Target, an Immunity protein 30 domain-containing protein from Ruminococcus: MDTLLEKLESLVGSDDFEYDSEDIISEMEAEGAGFEIVEALLGIMERHPLADFGMPGAMVHFIERFYPQFVPLLIDSVKRAPSLHTVWMLNRCINGASDKSELLSVLEGVINNENADNAVRDNAKEFFEYQSGSVN

Starting antibody Fv: VH: QVQLVQSGAEVKKPGASVKVSCKGSGYNFLVTTIHWVRQAPGQRLEWIGEIKPLNLKTRYNQKFKGRVTLTVDISASTAYMELSSLRSEDTAVYYCARSIYLDRIFDIWGQGTLVTVSS VL: DVVMTQSPLSLPVTPGEPASISCRSSQSLLEYPLFIALNWYLQKPGQSPQLLIYGASYRASGVPDRFSGSGSGTDFTLKISRVEAEDVGVYYCMQHLQLPLTFGQGTKVEIK

In silico complex, binder last:
Amino acid sequence: MDTLLEKLESLVGSDDFEYDSEDIISEMEAEGAGFEIVEALLGIMERHPLADFGMPGAMVHFIERFYPQFVPLLIDSVKRAPSLHTVWMLNRCINGASDKSELLSVLEGVINNENADNAVRDNAKEFFEYQSGSVN
Amino acid sequence: QVQLVQSGAEVKKPGASVKVSCKGSGYNFLVTTIHWVRQAPGQRLEWIGEIKPLNLKTRYNQKFKGRVTLTVDISASTAYMELSSLRSEDTAVYYCARSIYLDRIFDIWGQGTLVTVSS
Amino acid sequence: DVVMTQSPLSLPVTPGEPASISCRSSQSLLEYPLFIALNWYLQKPGQSPQLLIYGASYRASGVPDRFSGSGSGTDFTLKISRVEAEDVGVYYCMQHLQLPLTFGQGTKVEIK
């Protein structure tokens, strides 16, 4: 399992990442991977805050299968080391939530996180303004 | 305010190319995706493709692959769509639209650019 | 490609009356239990499209509460509780679950 996770991270940023990650995630699933690897996958996104992992990509599909149990882990990940992809996953959770207040607070926290990449902070600001109904 | 402003109407001959511009203002151009959509007279809206300014990654409707090129000039906050080997059926209004990162919710649209292809 | 089918294609309405527009997709638009990849746009005469509804049921900013969206899976509905003159135009549904992104044929709403 750790070898597959290392292989996956080594391919981040490659032109074929979307296809290669699909194969690697499928291999992890065939070896019995479940909820226990969610934090490791989020960790890869944390270490590559501007990387594009797909639309949404095999990593996101795997994580989101554990809805709602993954949401607390996503919240912790965004607070610890926000990334473009995990902030987008948070926004997807906001769209689906009946009570959006906690998730909106987490999103607002990214805007104010001076340790986060400026592109990630600006992306969070766009989502926050969108979710708050402010478009102009 | 957040807006997308497109270049003016074009008249082209079959076989030519056209390049339409789309300038974004009032937001961080890098953290959004620019989409291109066209509408031929009396027809439904048709998605052409998208480009992410941050990494320049493009995705195209296969119908247009090989004839369409999407680019950006980040310093000018401007996206471009170039369509080559024009035919009369390419006569349409071409729109740019943005979405926030990968959401594909087109919250802001350009005003549209009419491209007319006639002999 | 995911095929989007709207009905009716033409909808003459009387101001103050309700209106309902149907949109069906050739496959489910549920990404997972709570996310629905379905948007509604209005194109008023002579204008570019504007976002009305996202996620099948969420009103975009500035959209009056007389507009509501509903549906799941493959069947979706846009309702206007009391049509006003400014609501005329062509209404499009759009799916964004799979590439290419695809739109319905449009429903032209006009005052009779």
């Amino acid at each position: 399992m750790d070898t597959l996770l290392e292989k996956l991270e080594s391919l981040v940023g490659s032109d074929d990442f979307e296809y290669d990650s699909e194969d690697i995630i499928s291999e992890m699933e065939a070896e019995g991977a479940g909820f226990e690897i969610v934090e490791a996958l989020l960790g890869i996104m944390e270490r590559h805050p501007l990387a594009d992992f797909g639309m949404p990509g095999a990593m996101v599909h795997f994580i989101e299968r554990f809805y709602p149990q993954f949401v607390p882990l996503l919240i912790d990940s965004v607070k610890r080391a926000p990334s473009l992809h995990t902030v987008w996953m948070l926004n997807r959770c906001i769209n689906g939530a009946s009570d959006k207040s906690e998730l909106l607070s987490v999103l607002e926290g990214v805007i104010n996180n001076e340790n986060a990449d400026n592109a990630v902070r600006d992306n969070a600001k766009e989502f926050f303004e969108y979710q708050s109904g402010s478009v102009n | 305010q957040v807006q997308l402003v497109q270049s003016g109407a074009e008249v082209k001959k079959p076989g030519a190319s056209v390049k339409v511009s789309c300038k974004g203002s009032g937001y961080n151009f890098l953290v959004t995706t620019i989409h291109w959509v066209r509408q031929a007279p009396g027809q439904r809206l048709e998605w052409i493709g998208e480009i992410k300014p941050l990494n320049l990654k493009t995705r195209y409707n296969q119908k247009f692959k090989g004839r369409v090129t999407l680019t950006v000039d980040i310093s000018a906050s401007t996206a471009y769509m170039e369509l080559s080997s024009l035919r009369s059926e390419d006569t349409a209004v071409y729109y740019c639209a943005r979405s926030i990162y990968l959401d594909r919710i087109f919250d802001i649209w350009g005003q549209g650019t009419l491209v007319t292809v006639s002999s | 490609d995911v095929v989007m089918t709207q009905s009716p294609l033409s909808l003459p309405v009387t101001p103050g009356e309700p209106a309902s527009i149907s949109c069906r997709s050739s496959q489910s638009l549920l990404e997972y239990p709570l996310f629905i990849a379905l948007n509604w746009y209005l194109q008023k005469p002579g204008q570019s499209p504007q976002l009305l509804i996202y996620g099948a049921s969420y009103r975009a900013s500035g959209v009056p509460d007389r507009f509501s969206g509903s549906g799941s899976g493959t069947d979706f509905t846009l309702k206007i509780s009391r049509v006003e003159a400014e609501d005329v135009g062509v209404y499009y549904c759009m799916q964004h679950l799979q590439l290419p992104l695809t739109f319905g044929q449009g429903t032209k709403v006009e005052i009779k």

Antibody residues are marked HC (heavy chain) or LC (light chain), and unmarked residues belong to the target. Numbering runs sequentially along each chain.

The site was mostly helical. HC CDR-H3 lay against Trp88, Phe127, Tyr130 and the loop residue Met55. CDR-H1 met Ala119, Asp122 and Asn123, while CDR-H2 formed salt bridges with Glu18 and Asp52. The LC reached Tyr67, Arg92, Asn95 and Tyr130. All structures and binding effects described here came from computation, not experiment.

Each round was compared with the template, the best design up to that point.

## Round 1: HC Val31

Glutamine in place of HC Val31 was computed to be unfavorable and was dropped. In CDR-H1, valine had packed against Ala119 and Asn123. Glutamine kept Asn123 but left Ala119 for Asp122 and Glu126, and LC Leu51 lost contact with Tyr130. A longer, polar side chain may have been a poor partner for the small, nonpolar alanine.

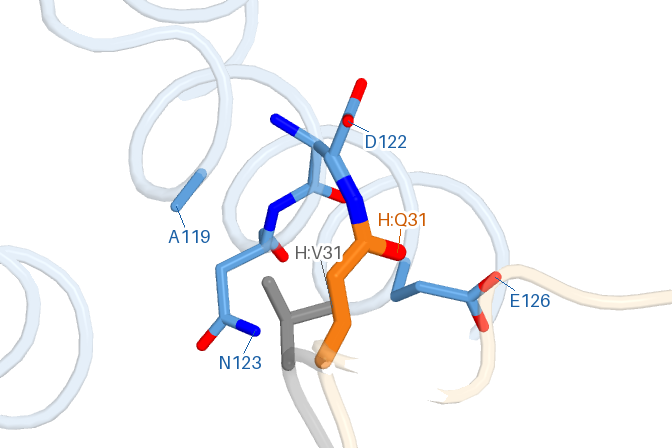
Glutamine (orange) in place of HC Val31 (gray), with target Ala119, Asp122, Asn123 and Glu126 in blue. Here and below, any dashes link polar atoms that lie close in one sampled model; the text follows the consensus of the predictions, so the two can differ.

## Round 2: LC Phe35

Glutamine in place of LC Phe35 was predicted to be tolerated, leaving the template unchanged. This CDR-L1 ring had only grazed Arg92, and glutamine merely brushed Arg92 and Asn95. Neither side chain appeared to contribute much.

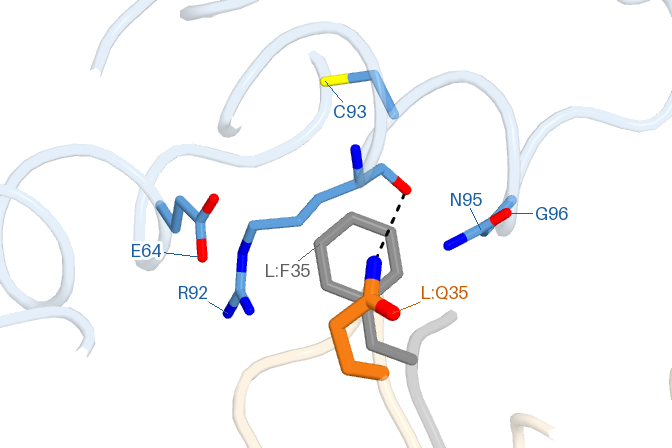
Glutamine in place of LC Phe35, near target Arg92 and Asn95.

## Round 3: LC Tyr32

Aspartate in place of LC Tyr32 ranked about level with the template and was not kept. The CDR-L1 tyrosine had skimmed Glu64, Tyr67 and Arg92. Aspartate packed against Glu64, bringing negative charges together, so repulsion may have offset the closer fit. Elsewhere, LC Tyr54 gained a hydrogen bond to Asn95, while LC Leu51 left Tyr130.

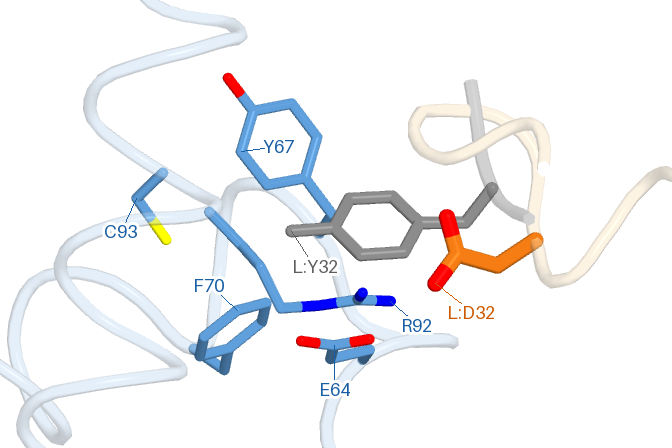
Aspartate in place of LC Tyr32, with target Glu64, Tyr67 and Arg92.

## Round 4: LC Phe35

Leucine in place of LC Phe35 was computed to be neutral, and the template stood. Like phenylalanine, leucine made only glancing contact with Arg92, suggesting that an aromatic ring was unnecessary here.

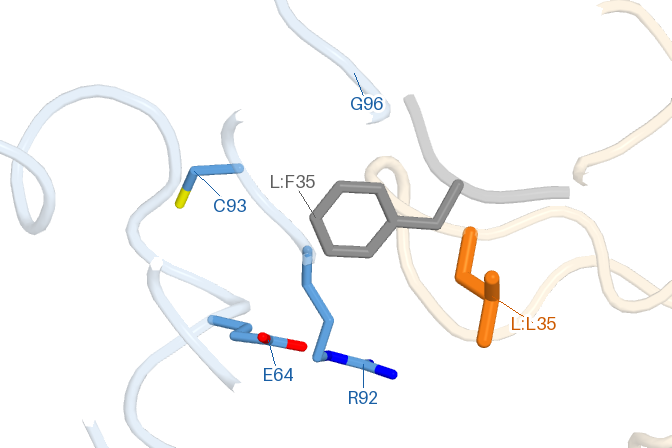
Leucine in place of LC Phe35, beside target Arg92 and Cys93.

## Round 5: HC Asp103 and LC Tyr58

Arginine in place of HC Asp103, together with threonine in place of LC Tyr58, was predicted to destabilize the complex. Neither was kept. In CDR-H3, aspartate's hydrogen bonds to Trp88 and Asn91 gave way to arginine's packing against Phe127 and Tyr130. In CDR-L2, tyrosine had rested on Asn95 and hydrogen-bonded to its backbone, whereas the shorter threonine found no lasting partner. LC contacts with Tyr67, Tyr130 and Gly133 were also lost, although LC Tyr32 gained a backbone hydrogen bond with Arg92. Either mutation could have been responsible.

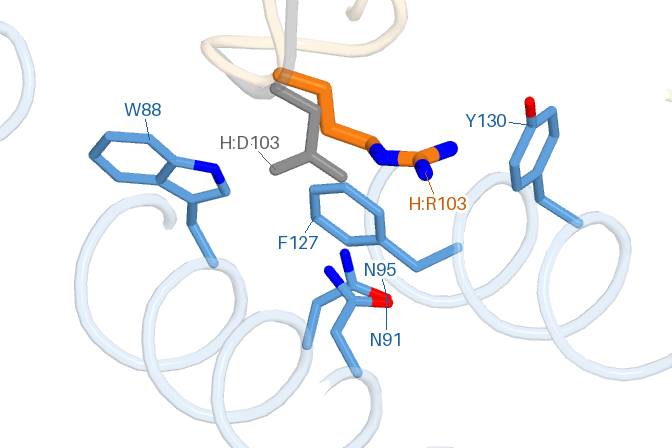
Arginine in place of HC Asp103, among target Trp88, Asn91, Phe127 and Tyr130.

## Round 6: HC Arg98

With tyrosine in place of HC Arg98, the design ranked about the same, so arginine stayed. A salt bridge from CDR-H3 to Glu126 dwindled to a faint touch. The bridge may have been worth little, as often happens when charged groups must shed water to pair.

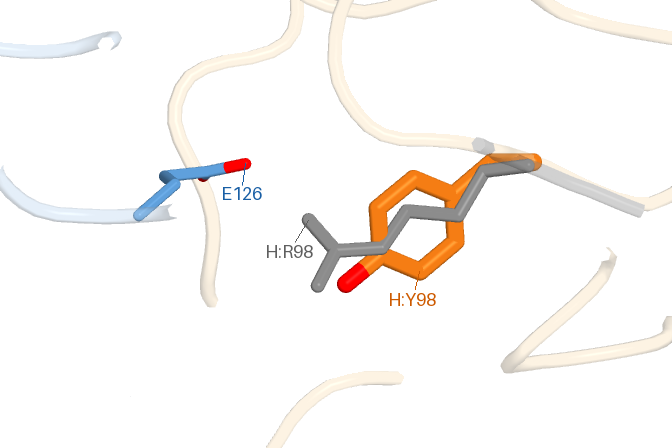
Tyrosine in place of HC Arg98, next to target Glu126.

## Round 7: LC Phe35

Aspartate in place of LC Phe35 was predicted to be tolerated but was not adopted. A marginal contact with Arg92 became a salt bridge, and LC Leu34 gained packing against Glu64 and Phe70. These added contacts did not explain the unchanged ranking.

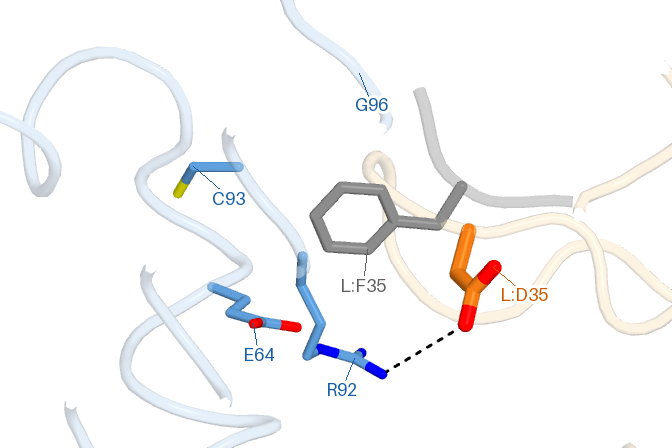
Aspartate in place of LC Phe35, with target Glu64 and Arg92.

## Round 8: HC Val31

Aspartate in place of HC Val31 was predicted to be severely damaging and was discarded. It packed against Asp122 and Asn123 and hydrogen-bonded to the Asn123 backbone, but valine's contact with Ala119 was gone. Its carboxylate also sat close to that of Asp122. This repulsion plausibly explained why it fared worse than uncharged glutamine.

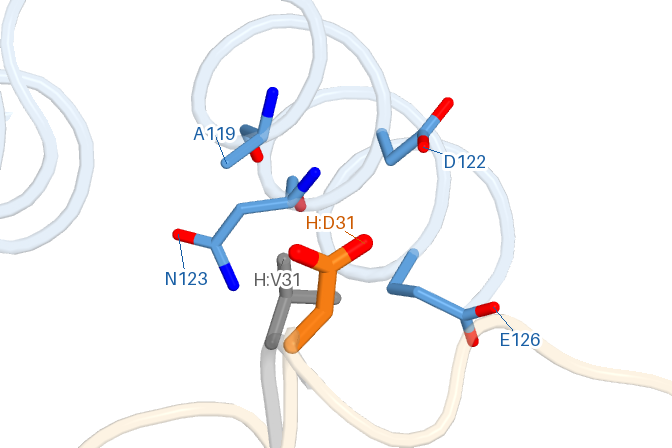
Aspartate in place of HC Val31, near target Ala119, Asp122 and Asn123.

## Round 9: LC Tyr32 and LC Tyr54

Histidine in place of LC Tyr32 and valine in place of LC Tyr54 were together computed to be neutral, and neither was retained. Histidine settled against His61 and Glu64, where tyrosine had been loosely engaged. The smaller valine gave up most of the framework tyrosine's contact with Tyr130, and LC Tyr58 lost its hydrogen bond to Asn95 while gaining contact with Gly96. Gains and losses may have cancelled.

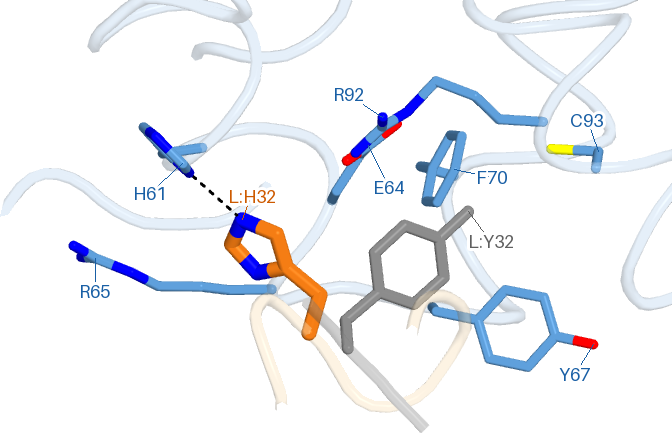
Histidine in place of LC Tyr32, with target His61, Glu64 and Tyr67.

## Round 10: LC Tyr32

Threonine in place of LC Tyr32 was predicted to stabilize the complex and entered the template. Where tyrosine had only skimmed the surface, threonine packed against His61 and Glu64 and hydrogen-bonded to Glu64. LC Glu31 now reached Pro56, and LC Leu34 met Glu64 and Phe70, though HC Asp103 lost its bond to Asn91 and LC Ser61 left Gly133. Aspartate and histidine had also reached Glu64, so the distinction was probably a hydrogen bond from a small, uncharged side chain.

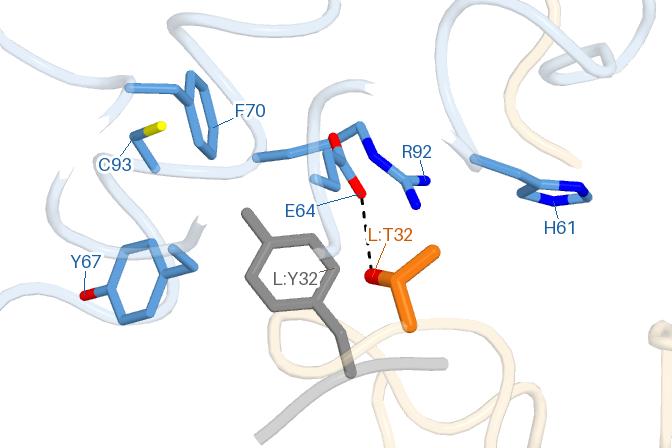
Threonine in place of LC Tyr32, beside target His61, Glu64 and Phe70.

## Round 11: LC Leu97

Serine in place of LC Leu97 ranked alongside the new template and was set aside. Neither residue at this CDR-L3 position engaged the target consistently, which probably explained the indifference. Elsewhere, HC Leu54 gained contact with Ala119, and LC Glu31 left Pro56.

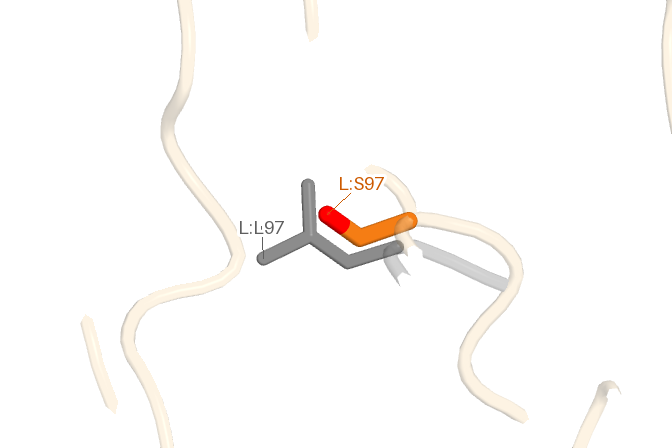
Serine in place of LC Leu97, with no target residue near enough to show.

## Round 12: HC Val31 and LC Glu31

Isoleucine in place of HC Val31, paired with serine in place of LC Glu31, was predicted to be tolerated, and the template did not change. Isoleucine preserved valine's packing against Ala119 and Asn123 and added Asp122, consistent with a nonpolar preference there. Serine hydrogen-bonded to His61 but gave up glutamate's salt bridge to Arg92 and its packing against Pro56 and His61. The two effects could not be separated.

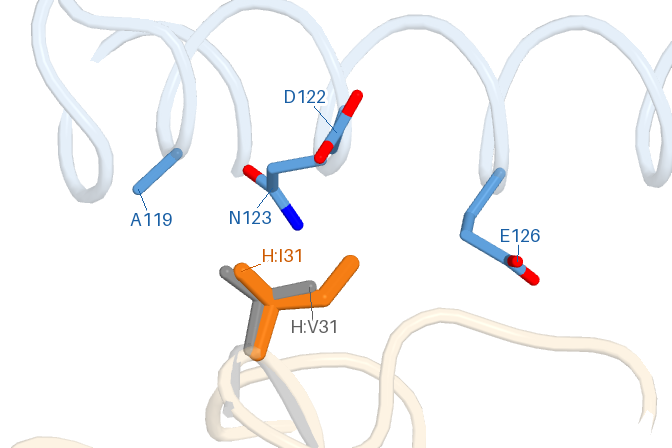
Isoleucine in place of HC Val31, with target Ala119, Asp122 and Asn123.

## Round 13: HC Asp103

Threonine in place of HC Asp103 was computed to be favorable and was carried forward. Aspartate had touched and hydrogen-bonded to Trp88. Threonine lost the bond but lay against both Trp88 and Phe127, while HC Arg59 came off Met55. This aromatic patch probably suited a compact, neutral side chain better than a charge, which is costly to bury. Arginine had also reached Phe127, but it was long, charged and accompanied by another mutation.

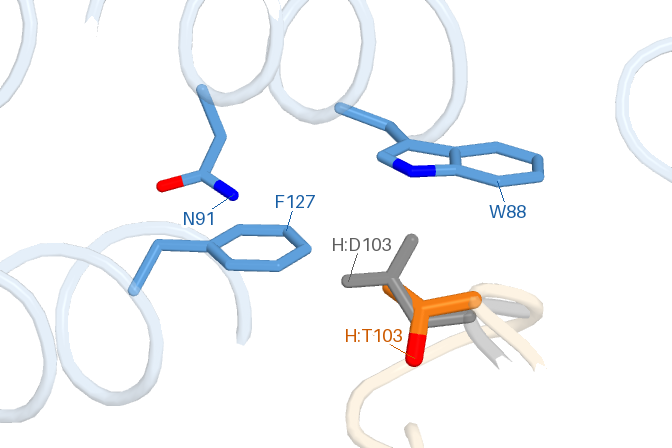
Threonine in place of HC Asp103, near target Trp88, Asn91 and Phe127.

## Round 14: LC Ala60

Lysine in place of LC Ala60 left the ranking essentially unchanged and was not kept. Both CDR-L2 side chains only brushed Tyr130, so the extra length and charge apparently found no partner. Neighboring LC Ser61 lost its contact with that ring.

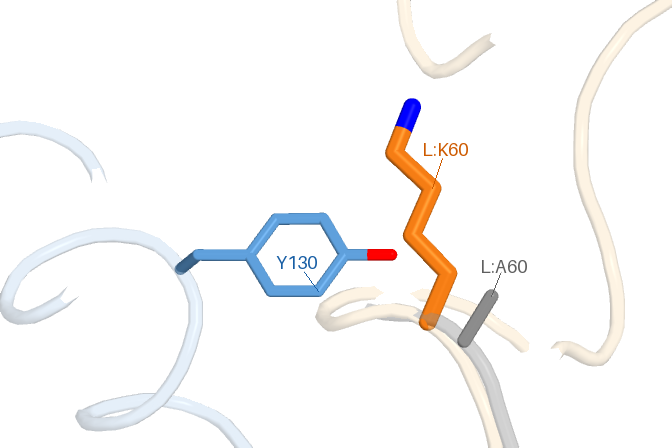
Lysine in place of LC Ala60, beside target Tyr130.

## Round 15: HC Thr33 and LC Phe35

Isoleucine in place of HC Thr33, with methionine in place of LC Phe35, ranked higher, and both joined the template. In CDR-H1, isoleucine packed against Met55, which threonine had scarcely reached. The new LC methionine lay against Arg92, as phenylalanine by then also had. HC Val31 gained contact with Asp122, HC Leu102 met His85, and HC Lys57 bridged to Glu18, while HC Glu50 left Met55 and HC Tyr101 left His85. Better hydrophobic cover of Met55 was a plausible cause, but neither mutation was tested alone.

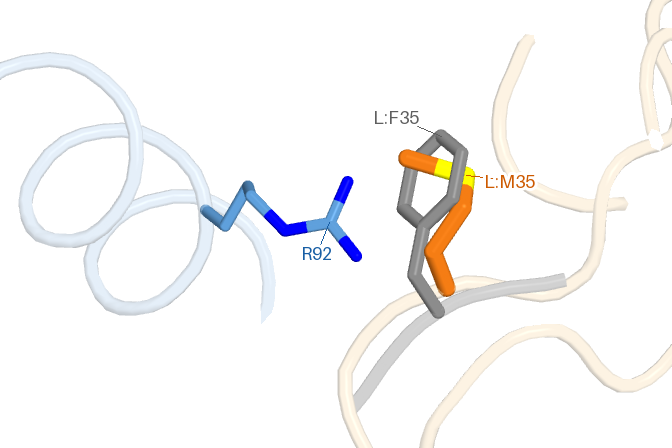
Methionine in place of LC Phe35, next to target Arg92.

## The resulting design

The best design overall: VH: QVQLVQSGAEVKKPGASVKVSCKGSGYNFLVTIIHWVRQAPGQRLEWIGEIKPLNLKTRYNQKFKGRVTLTVDISASTAYMELSSLRSEDTAVYYCARSIYLTRIFDIWGQGTLVTVSS VL: DVVMTQSPLSLPVTPGEPASISCRSSQSLLETPLMIALNWYLQKPGQSPQLLIYGASYRASGVPDRFSGSGSGTDFTLKISRVEAEDVGVYYCMQHLQLPLTFGQGTKVEIK

It carried HC Ile33, HC Thr103, LC Thr32 and LC Met35. It ranked far higher than the start, and its interface was predicted with confidence.

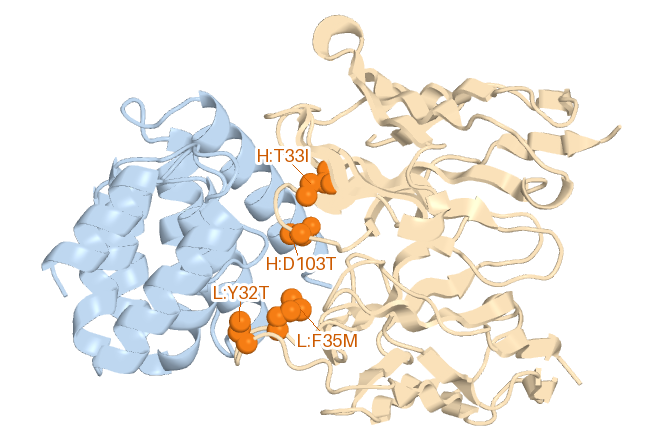
The final complex, with the target pale blue, the antibody pale orange and the side chains that differ from the start as orange spheres.

## What this target wants

The modelled interface rested on HC Ile100 through HC Arg104, spanning Met55, Leu84, Trp88 and Phe127, and on LC Glu31 through LC Met35, around Glu64, Tyr67 and Arg92. Basic HC Lys52, HC Lys57 and HC Arg59 met the acidic Glu18 and Asp52, though they were never varied. LC Tyr54 and LC Tyr58 covered Asn95.

The predictions favor a small, neutral hydrogen-bond donor at LC 32, a compact, uncharged residue at HC 103, and a branched, nonpolar one at HC 31. They also favor isoleucine at HC 33 against Met55, at least alongside LC Met35. LC 35 accepted varied chemistry, and the mutations at HC 98, LC 60 and LC 97 mattered little.

The predictions argue against polar replacements at HC 31, above all an acid beside Asp122, and against combining arginine at HC 103 with threonine at LC 58. Overall, they favor close-fitting, uncharged side chains at the sensitive positions over simply adding a salt bridge.